The target was the RNA-binding S4 domain protein from Hyphomicrobiales.

Target sequence: MTERQRLDKWLWFARVVKTRTLAARLVTDGHVRLNSQKVTTPAKPIGAGDILTIALETKVRVLRVVAPGLRRGGYPEAKLLFEELTEDDAAVTKIPLEP

Starting antibody Fv, numbered sequentially along each chain: VH: DVQLQESGPSLVKPSQTLSLTCSVTGDSITNEYWSWIRKFPGNRLEYMGYVHDDDDIHYNPSLKSRISITRDTSKNQYYLDLNSVTTEDTATYYCANLSRSYWGQGTLVTVSA VL: DIVLTQSPATLSVTPGNSVSLSCRASQSVSNLLHWYQQKSHESPRLLIKYASLLASGIPSRFRGRGRGTRFRLSINSVETEDFGMYFCQQDRSSLQTFGGGTKLEIK

Predicted complex (target, then binder):
């Protein structure tokens, strides 16, 4: 198994949110799906290849996890942790996204 | 649909500051990475930097002493200031969100006496 | 800096034929290599992201391949709207860089 990391910590390292507290709240409030399944446990382990759908206040992000983070660095470091997908990418490939 | 539009002067004198505005319509600029890219005569592209929020900014090291990228979320705009320009800064300037593949139409800025 | 070298500089092709464009990186960029098209008087348009993922709205005749330092963009059955400049761009380093471009022109 590849190394796994807590969802809330990963979201913070990936700069999806500004603070670790906001990351945990985002998860507990039900705004994150892991492989199309809603997750509410901030400590949920995630690893390379997992797909996260993240409902933010003004937008939705779809991220494929590439690696665990080592620290919260700047964006040039954070962008290496994921691949940014779009909902259109999933629709174009005709691979269904489960709610 | 999202649209980006650059605005600012087309002619700037050497030693002055080049100031450009990118106006974004169709979506909020919050929680997104907004970049400036320029294309020199001869088709060479140069990444200049981005802004995300006030604390999440990154500049091309070759420009770091002269560049400032800022935003105003109330106007849904972000800005480029490039100080102390020379004729080598003559280029077409684009605002862009690279992760969403949004680009402005580009604006040609000529630096000439 | 990571230097991207594109070849050939110019590629002449008759519509209907297929072509392949190369981009070589001076050091590994993993799959963090993207392809753009730019036609005269237009903004760059993303074609391929992450080396091989077709961008939204891009025809399937465009295909990207590669990993590490060697990348190719293929266009099957070139159409007249495909003529223009093609750039690769790496996103691995903190300083993003672009290749010098390949001009695709009618033979």
């Amino acid at each position: 198994m590849t190394e796994r990391q807590r969802l809330d910590k990963w979201l913070w390292f990936a700069r999806v949110v500004k603070t670790r507290t906001l990351a945990a709240r985002l998860v507990t409030d039900g705004h994150v799906r892991l492989n199309s399944q809603k997750v509410t446990t901030p400590a949920k382990p995630i690893g390379a290849g997992d797909i996260l759908t993240i409902a933010l206040e003004t937008k939705v992000r779809v991220l494929r996890v590439v690696a665990p983070g080592l620290r919260r660095g700047g964006y040039p470091e954070a962008k290496l942790l994921f691949e940014e997908l779009t909902e259109d990418d999933a629709a174009v490939t005709k691979i269904p996204l489960e709610p | 649909d999202v649209q980006l539009q650059e605005s600012g002067p087309s002619l700037v004198k050497p030693s002055q500051t080049l100031s450009l505005t990118c106006s974004v319509t169709g979506d909020s600029i919050t929680n997104e990475y907004w970049s400036w890219i320029r294309k020199f005569p001869g088709n060479r592209l140069e990444y200049m930097g981005y802004v995300h929020d006030d604390d999440d900014i990154h500049y091309n090291p070759s420009l770091k002493s002269r560049i400032s990228i800022t935003r105003d979320t109330s106007k849904n705009q972000y800005y480029l200031d490039l100080n102390s320009v020379t004729t080598e800064d003559t280029a077409t300037y684009y605002c862009a969100n690279l992760s969403r593949s949004y680009w402005g139409q580009g604006t040609l800025v000529t630096v000439s006496a | 800096d990571i230097v991207l070298t594109q070849s050939p500089a110019t590629l002449s092709v008759t519509p209907g034929n297929s072509v392949s464009l190369s981009c070589r990186a001076s050091q590994s960029v993993s799959n963090l290599l993207h392809w753009y098209q730019q036609k005269s008087h237009e903004s760059p348009r993303l074609l391929i992201k992450y080396a091989s993922l077709l961008a939204s709205g891009i025809p399937s005749r465009f295909r990207g391949r590669g990993r590490g330092t060697r990348f190719r963009l293929s266009i099957n059955s070139v159409e007249t709207e495909d003529f223009g400049m093609y750039f690769c761009q790496q996103d691995r380093s903190s300083l993003q860089t672009f290749g010098g471009g390949t001009k695709l022109e009618i033979k």

All structures and changes in binding were predicted computationally, and none was confirmed by measurement.

## Variant 1

Heavy-chain Glu32Asp was combined with light-chain Ser30Arg. Glu32, in CDR-H1, had packed against target Lys59 and formed a salt bridge with it, while Ser30, in CDR-L1, had no stable contact. All told, the variant was predicted to bind far more strongly than the starting design, and it became the running best. The shorter Asp32 kept the salt bridge without the packing, and Arg30 grazed target Val66 and Leu80. These modest differences did not explain so large a gain.

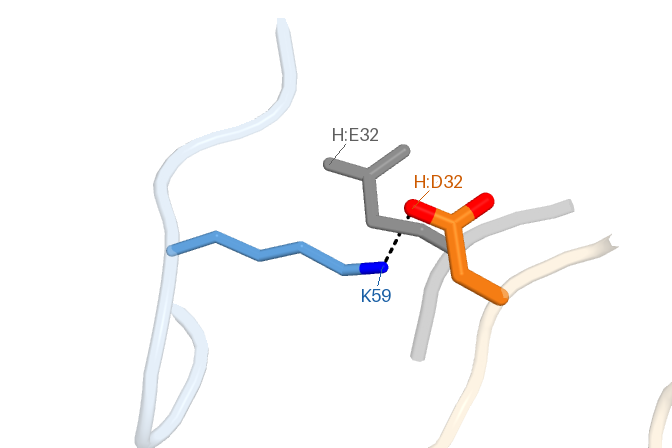
Heavy-chain Glu32Asp beside target Lys59, with the old side chain gray, the new one orange and target residues blue. In every panel, a dashed line is a polar contact in that particular model; the description keeps to bonds found in a majority of the models.

## Variant 2

Light-chain Lys49Tyr replaced a framework lysine that formed a salt bridge with target Asp89. The binder with this change was predicted to underperform the running best by a wide margin. No reliable pose was obtained. As this was the only change, losing the positive charge opposite Asp89 was a likely cause, although the ring's bulk may have contributed.

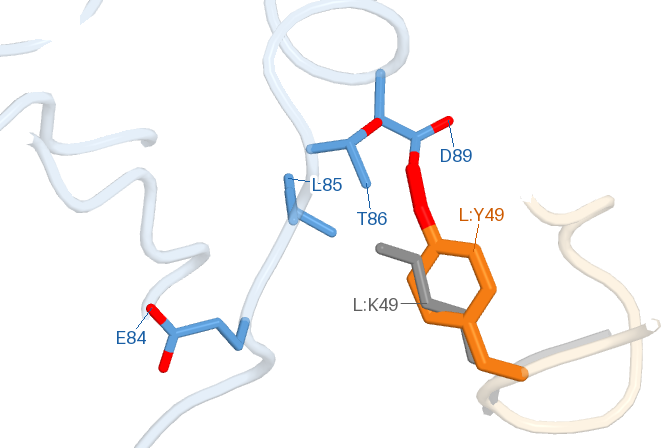
Light-chain Lys49Tyr with target Glu84, Leu85, Thr86 and Asp89.

## Variant 3

Heavy-chain Tyr33Phe was paired with light-chain Arg30Gly. Tyr33, in CDR-H1, had packed against target Tyr75, and Arg30 had lightly contacted target Val66 and Leu80. If the binder took on both changes, its engagement with the target was expected to be severely impaired. The complex could not be modelled with confidence. Either the missing hydroxyl or a more flexible, glycine-containing CDR-L1 could have been responsible.

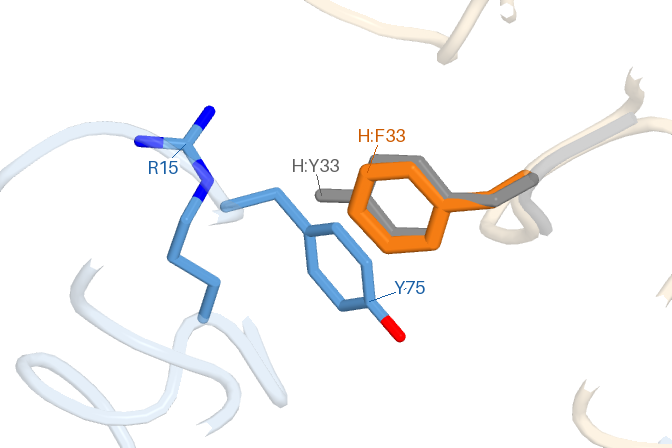
Heavy-chain Tyr33Phe with target Arg15 and Tyr75.

## Variant 4

Heavy-chain Asp53Arg accompanied light-chain Tyr50Met. Asp53, in CDR-H2, had grazed target Lys18. Tyr50, in CDR-L2, had packed against target Glu83 and hydrogen-bonded to the backbone of Glu84. With these changes introduced, predicted affinity fell sharply, and the pose was uncertain. Methionine lacks tyrosine's ring and hydroxyl, while arginine near Lys18 would bring like charges together, so both changes were plausible liabilities.

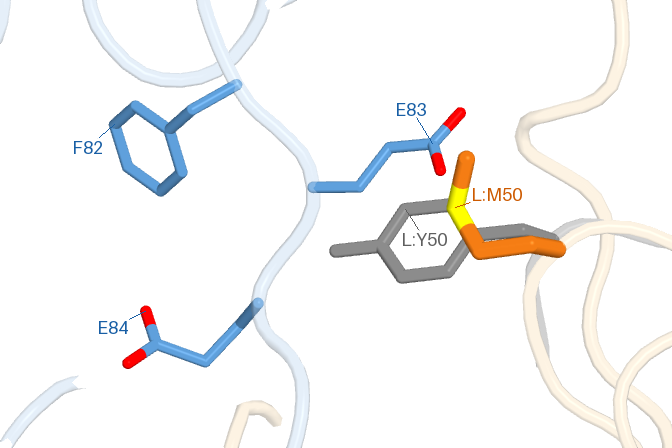
Light-chain Tyr50Met with target Phe82, Glu83 and Glu84, the variant laid onto the earlier design's pose.

## Variant 5

Light-chain Arg92Asn/Ser94Trp altered CDR-L3, where Arg92 had packed against target Leu80 and Ser94 against target Pro76. The pair was annotated as strongly affinity-reducing in the prediction. No dependable pose emerged. Asparagine may have been too short to cover Leu80, or tryptophan too large for the space beside this target helix.

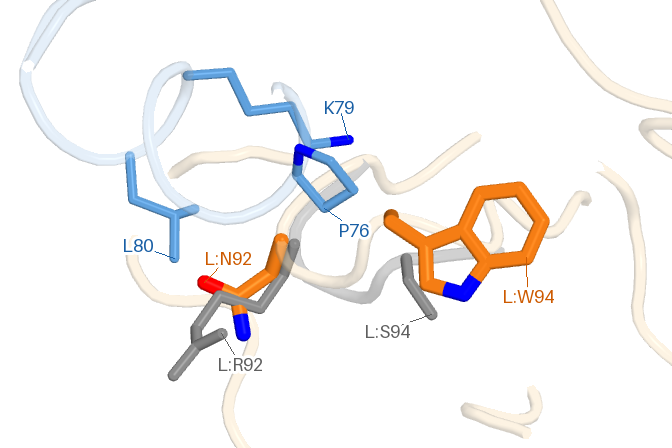
Light-chain Arg92Asn/Ser94Trp with target Pro76, Lys79 and Leu80.

## Variant 6

Heavy-chain Asp27Tyr was combined with light-chain Leu53Arg. Asp27, in CDR-H1, had only brushed target Thr58, as had Leu53, in CDR-L2, target Leu85 and Asp89. According to the model, the pair likely enhanced binding, and this variant became the running best. Tyr27 packed against target Lys59, and Arg53 against Leu85, despite lying near the like-charged target Arg64. Heavy-chain Asp56 also gained packing against target Arg15. Longer side chains at both marginal positions may have improved surface coverage.

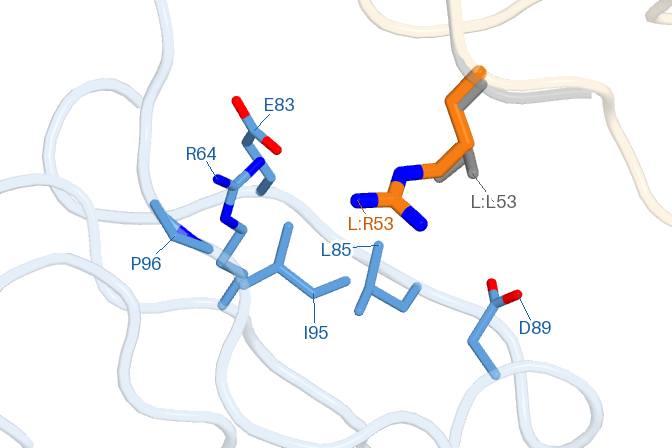
Light-chain Leu53Arg with target Arg64, Glu83, Leu85, Asp89, Ile95 and Pro96.

## Variant 7

Heavy-chain Tyr50Phe/Asp53Tyr changed CDR-H2, where Tyr50 had packed against target Tyr75 and Asp53 now rested against target Lys18. Overall, the variant was predicted to bind more weakly than the running best.

Phe50 retained its packing, but Tyr53 only skimmed Lys18. Heavy-chain Asp54 gained salt bridges to target Arg15 and Arg72, and heavy-chain Asp56 a hydrogen bond to the Tyr75 backbone. Meanwhile, heavy-chain Ser28 and Ser99 lost their packing against target Thr58 and Glu84, respectively. The new polar contacts apparently did not compensate for a looser fit elsewhere.

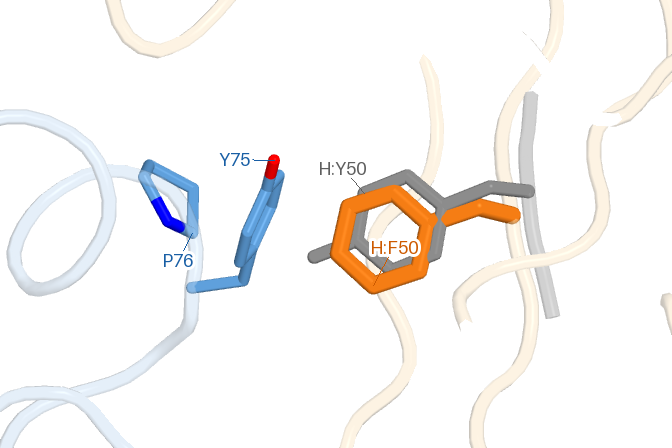
Heavy-chain Tyr50Phe with target Tyr75 and Pro76.

## Variant 8

Light-chain Tyr50Ile/Ser56Gly altered CDR-L2. Tyr50 had engaged target Glu83 and the Glu84 backbone, and Ser56 had hydrogen-bonded to target Asp88. This binder was predicted to fall far short of the running best. It could not be placed reliably on the target. Both changes removed a hydroxyl facing an acidic stretch, so lost hydrogen bonding was a reasonable explanation.

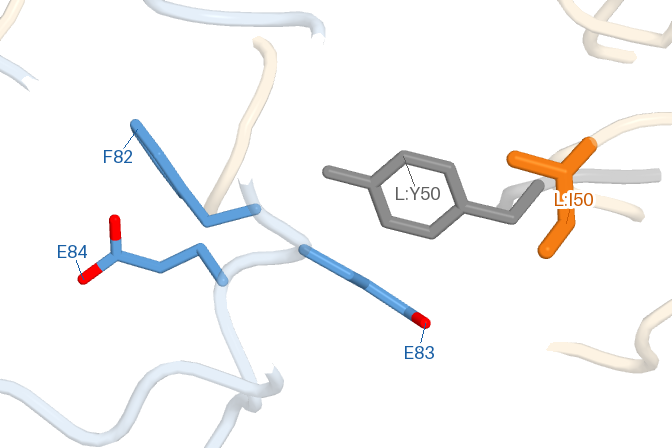
Light-chain Tyr50Ile with target Phe82, Glu83 and Glu84.

## Variant 9

Heavy-chain Tyr27Gln was paired with light-chain Tyr50His. Tyr27 had packed against target Lys59, and Tyr50 had contacted target Glu83 and Glu84. If these changes were adopted, engagement was expected to be greatly impaired. The modelled pose was unreliable. Histidine keeps a ring capable of hydrogen bonding but may not reach as far as tyrosine, and glutamine may have covered Lys59 less well.

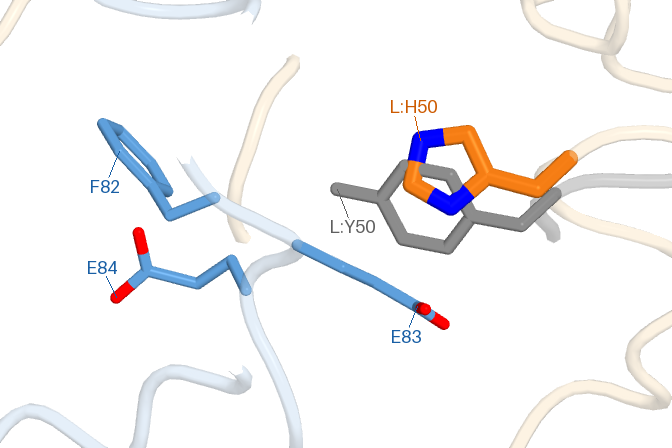
Light-chain Tyr50His with target Phe82, Glu83 and Glu84.

## Variant 10

Heavy-chain Arg100Glu accompanied light-chain Tyr50His. Arg100, in CDR-H3, had hydrogen-bonded to the backbone of target Val60, while Tyr50 lay against the target strand at Glu83 and Glu84. With the pair introduced, computed affinity dropped steeply, leaving no well-defined pose. Glutamate cannot donate a hydrogen bond to a backbone carbonyl as arginine can. However, Tyr50His was shared with variant 9 and might alone have accounted for both results.

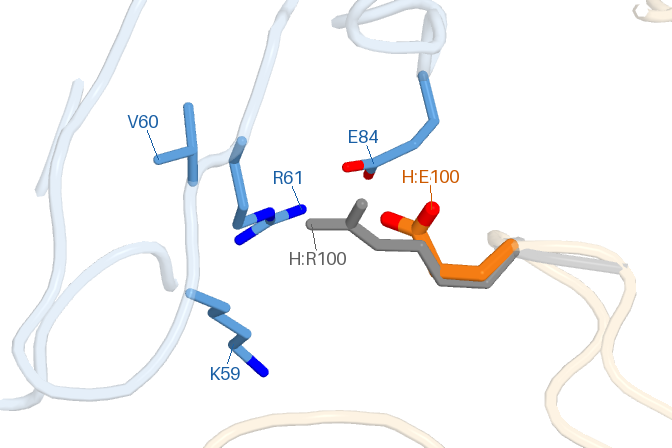
Heavy-chain Arg100Glu with target Lys59, Val60, Arg61 and Glu84, the variant laid onto the earlier design's pose.

## Variant 11

Heavy-chain Asp32Asn/Asp53Thr neutralized two acidic residues. Asp32 had formed a salt bridge with target Lys59, and Asp53 had packed against target Lys18. The computed annotation was strongly affinity-reducing. No trustworthy pose was found. Asparagine nearly preserves aspartate's shape, so weaker attraction to the target's lysines was a plausible cause, although the two positions were not separated.

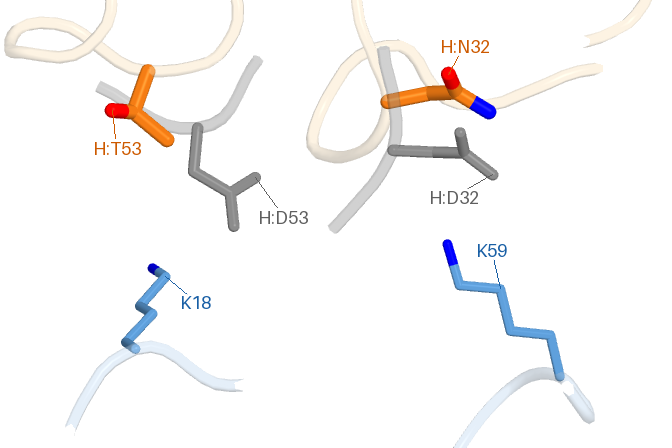
Heavy-chain Asp32Asn/Asp53Thr with target Lys18 and Lys59.

## Variant 12

Heavy-chain Asp53Tyr was combined with light-chain Lys49Arg. Asp53 had packed against target Lys18, and Lys49 had formed the salt bridge with target Asp89. The model indicated that the pair likely diminished binding greatly.

Arg49 lost that bridge and only grazed target Glu84. Tyr53 and heavy-chain Asp54 packed against Lys18, and light-chain Tyr50 against Glu84, while heavy-chain Ser28 and Ser99 again lost their packing. Together with variant 2, this suggested that light-chain position 49 needed lysine's geometry as well as its charge, although Asp53Tyr may have contributed.

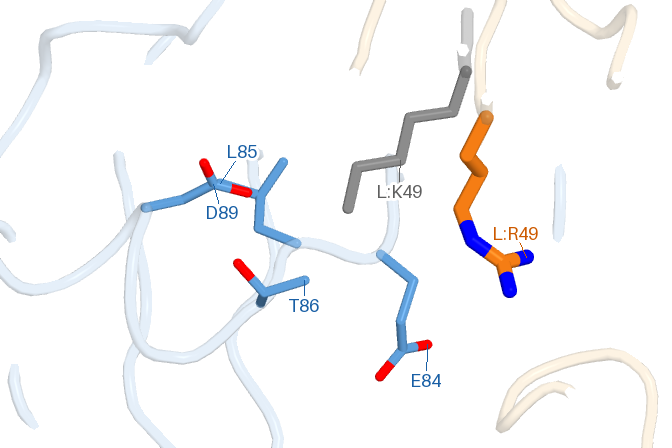
Light-chain Lys49Arg with target Glu84, Leu85, Thr86 and Asp89.

## Variant 13

Heavy-chain Ser28Ala was paired with light-chain Arg53Ser. Ser28, in CDR-H1, had packed against target Thr58, and Arg53 against target Leu85, near Arg64. On balance, the variant was predicted to bind more weakly than the running best. Ala28 kept its packing, whereas Ser53 made no lasting contact. Heavy-chain Asp53 and Asp56 also lost packing against target Lys18 and Arg15, respectively. Arginine's reach may therefore have been worth more than relief from the nearby like charge.

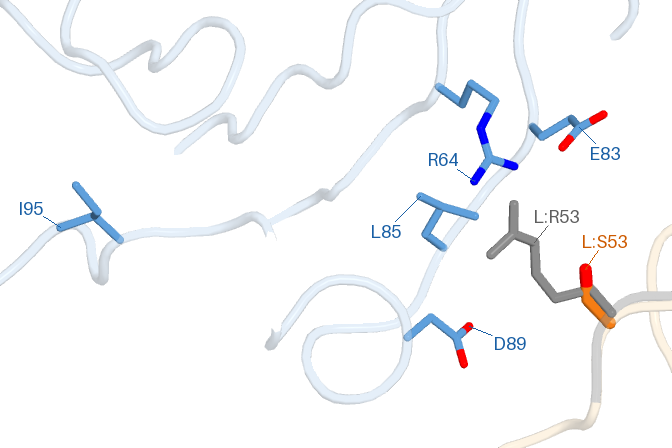
Light-chain Arg53Ser with target Arg64, Glu83, Leu85, Asp89 and Ile95.

## Variant 14

Light-chain Leu32Phe replaced a CDR-L1 leucine that had made only glancing contact with target Leu80. The binder with this change was predicted to outbind the running best, and it was carried forward. Phe32 packed against Leu80. The gain was attributable to this single change, probably because the larger ring covered more of the hydrophobic side chain on the target helix.

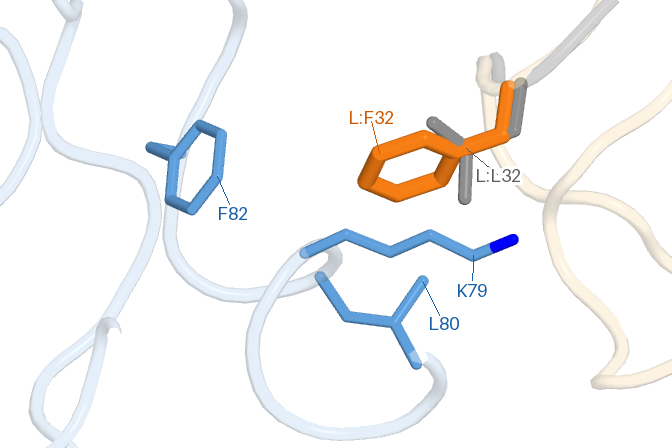
Light-chain Leu32Phe with target Lys79, Leu80 and Phe82.

## Variant 15

Heavy-chain Asp56Tyr accompanied light-chain Tyr50Lys. Asp56, in CDR-H2, had formed a salt bridge with target Arg15, and Tyr50 had retained its contacts with target Glu83 and Glu84. If the binder took on this pair, engagement was expected to suffer badly. The pose could not be established. Tyrosine could not preserve the salt bridge, and lysine, although complementary to the glutamates in charge, may have been a poor substitute for a rigid ring and hydroxyl.

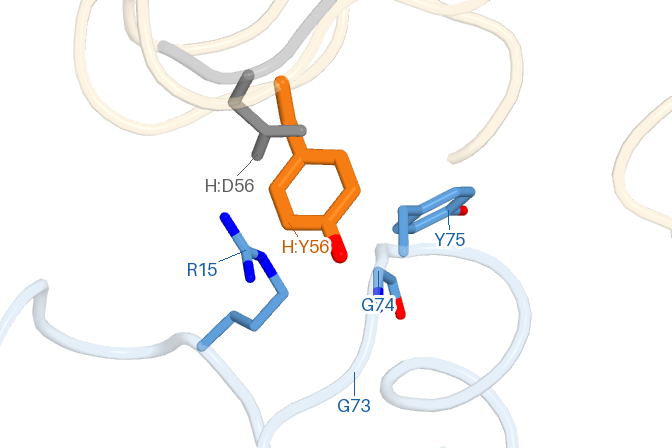
Heavy-chain Asp56Tyr with target Arg15, Gly73, Gly74 and Tyr75.

## Variant 16

Heavy-chain Tyr33Ile was combined with light-chain Arg53Leu. Tyr33 had packed against target Tyr75. Arg53 had packed against target Leu85 near Arg64 and by now also formed a salt bridge with target Glu83. With both changes introduced, predicted affinity fell far below that of the running best.

The pose shifted, leaving Leu53 just brushing target Pro96. In the heavy chain, Ile33 packed against target Tyr75 and Pro76, Tyr50 gained Pro76, and Asp56 engaged target Gly74 and the Tyr75 backbone. However, heavy-chain Arg100 lost its hydrogen bond to target Val60, and light-chain Lys49 and Ser56 disengaged from target Asp89 and Asp88. These polar losses probably outweighed the added packing.

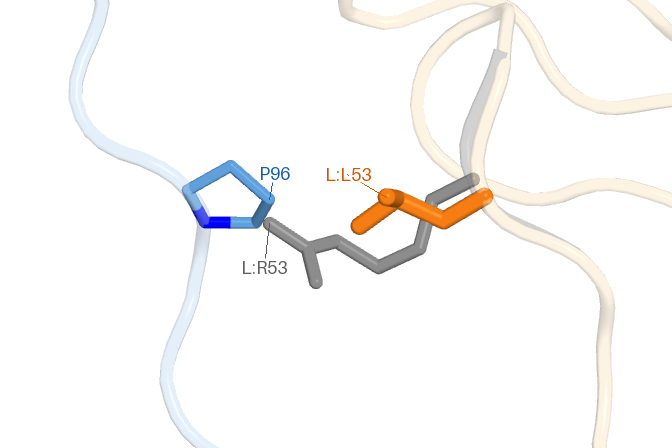
Light-chain Arg53Leu with target Pro96, the old binder laid onto the new pose.

## Final design and target preferences

Variant 14 was the best overall and was predicted to bind far more strongly than the starting design, with a confidently modelled interface. It carried heavy-chain Asp27Tyr/Glu32Asp and light-chain Ser30Arg/Leu32Phe/Leu53Arg, although Tyr27 and Arg30 were not among its interface contacts.

Final sequence: VH: DVQLQESGPSLVKPSQTLSLTCSVTGYSITNDYWSWIRKFPGNRLEYMGYVHDDDDIHYNPSLKSRISITRDTSKNQYYLDLNSVTTEDTATYYCANLSRSYWGQGTLVTVSA VL: DIVLTQSPATLSVTPGNSVSLSCRASQSVRNFLHWYQQKSHESPRLLIKYASRLASGIPSRFRGRGRGTRFRLSINSVETEDFGMYFCQQDRSSLQTFGGGTKLEIK

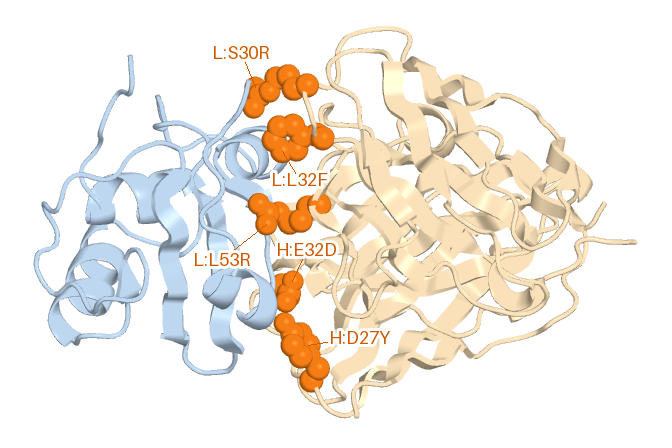
The final complex, with the target pale blue, the binder pale orange and side chains differing from the start as orange spheres.

Against the target's acidic stretch, the predictions favored light-chain Lys49 opposite Asp89, Ser56 opposite Asp88, Tyr50 against Glu83 and the Glu84 backbone, and a long, basic Arg53 reaching Glu83 and Leu85. Against the target helix, they favored aromatic packing, with light-chain Phe32 on Leu80 and heavy-chain Tyr33 and Tyr50 on Tyr75. Light-chain Asp91, Arg92 and Ser94 completed that surface at target Lys79, Leu80 and Pro76. Acidic heavy-chain Asp32 and Asp56 suited target Lys59 and Arg15, while heavy-chain Arg100 supplied a hydrogen bond to the target Val60 backbone.

The predictions argued against replacing light-chain Lys49, even with arginine, shortening light-chain Arg53, or removing the heavy-chain charges at positions 32, 53 and 56. Every variant lacking light-chain Tyr50 also lost a reliable pose, though each carried a second change. Only the predicted cost of light-chain Lys49Tyr and benefit of light-chain Leu32Phe were isolated, so the other preferences remained inferences.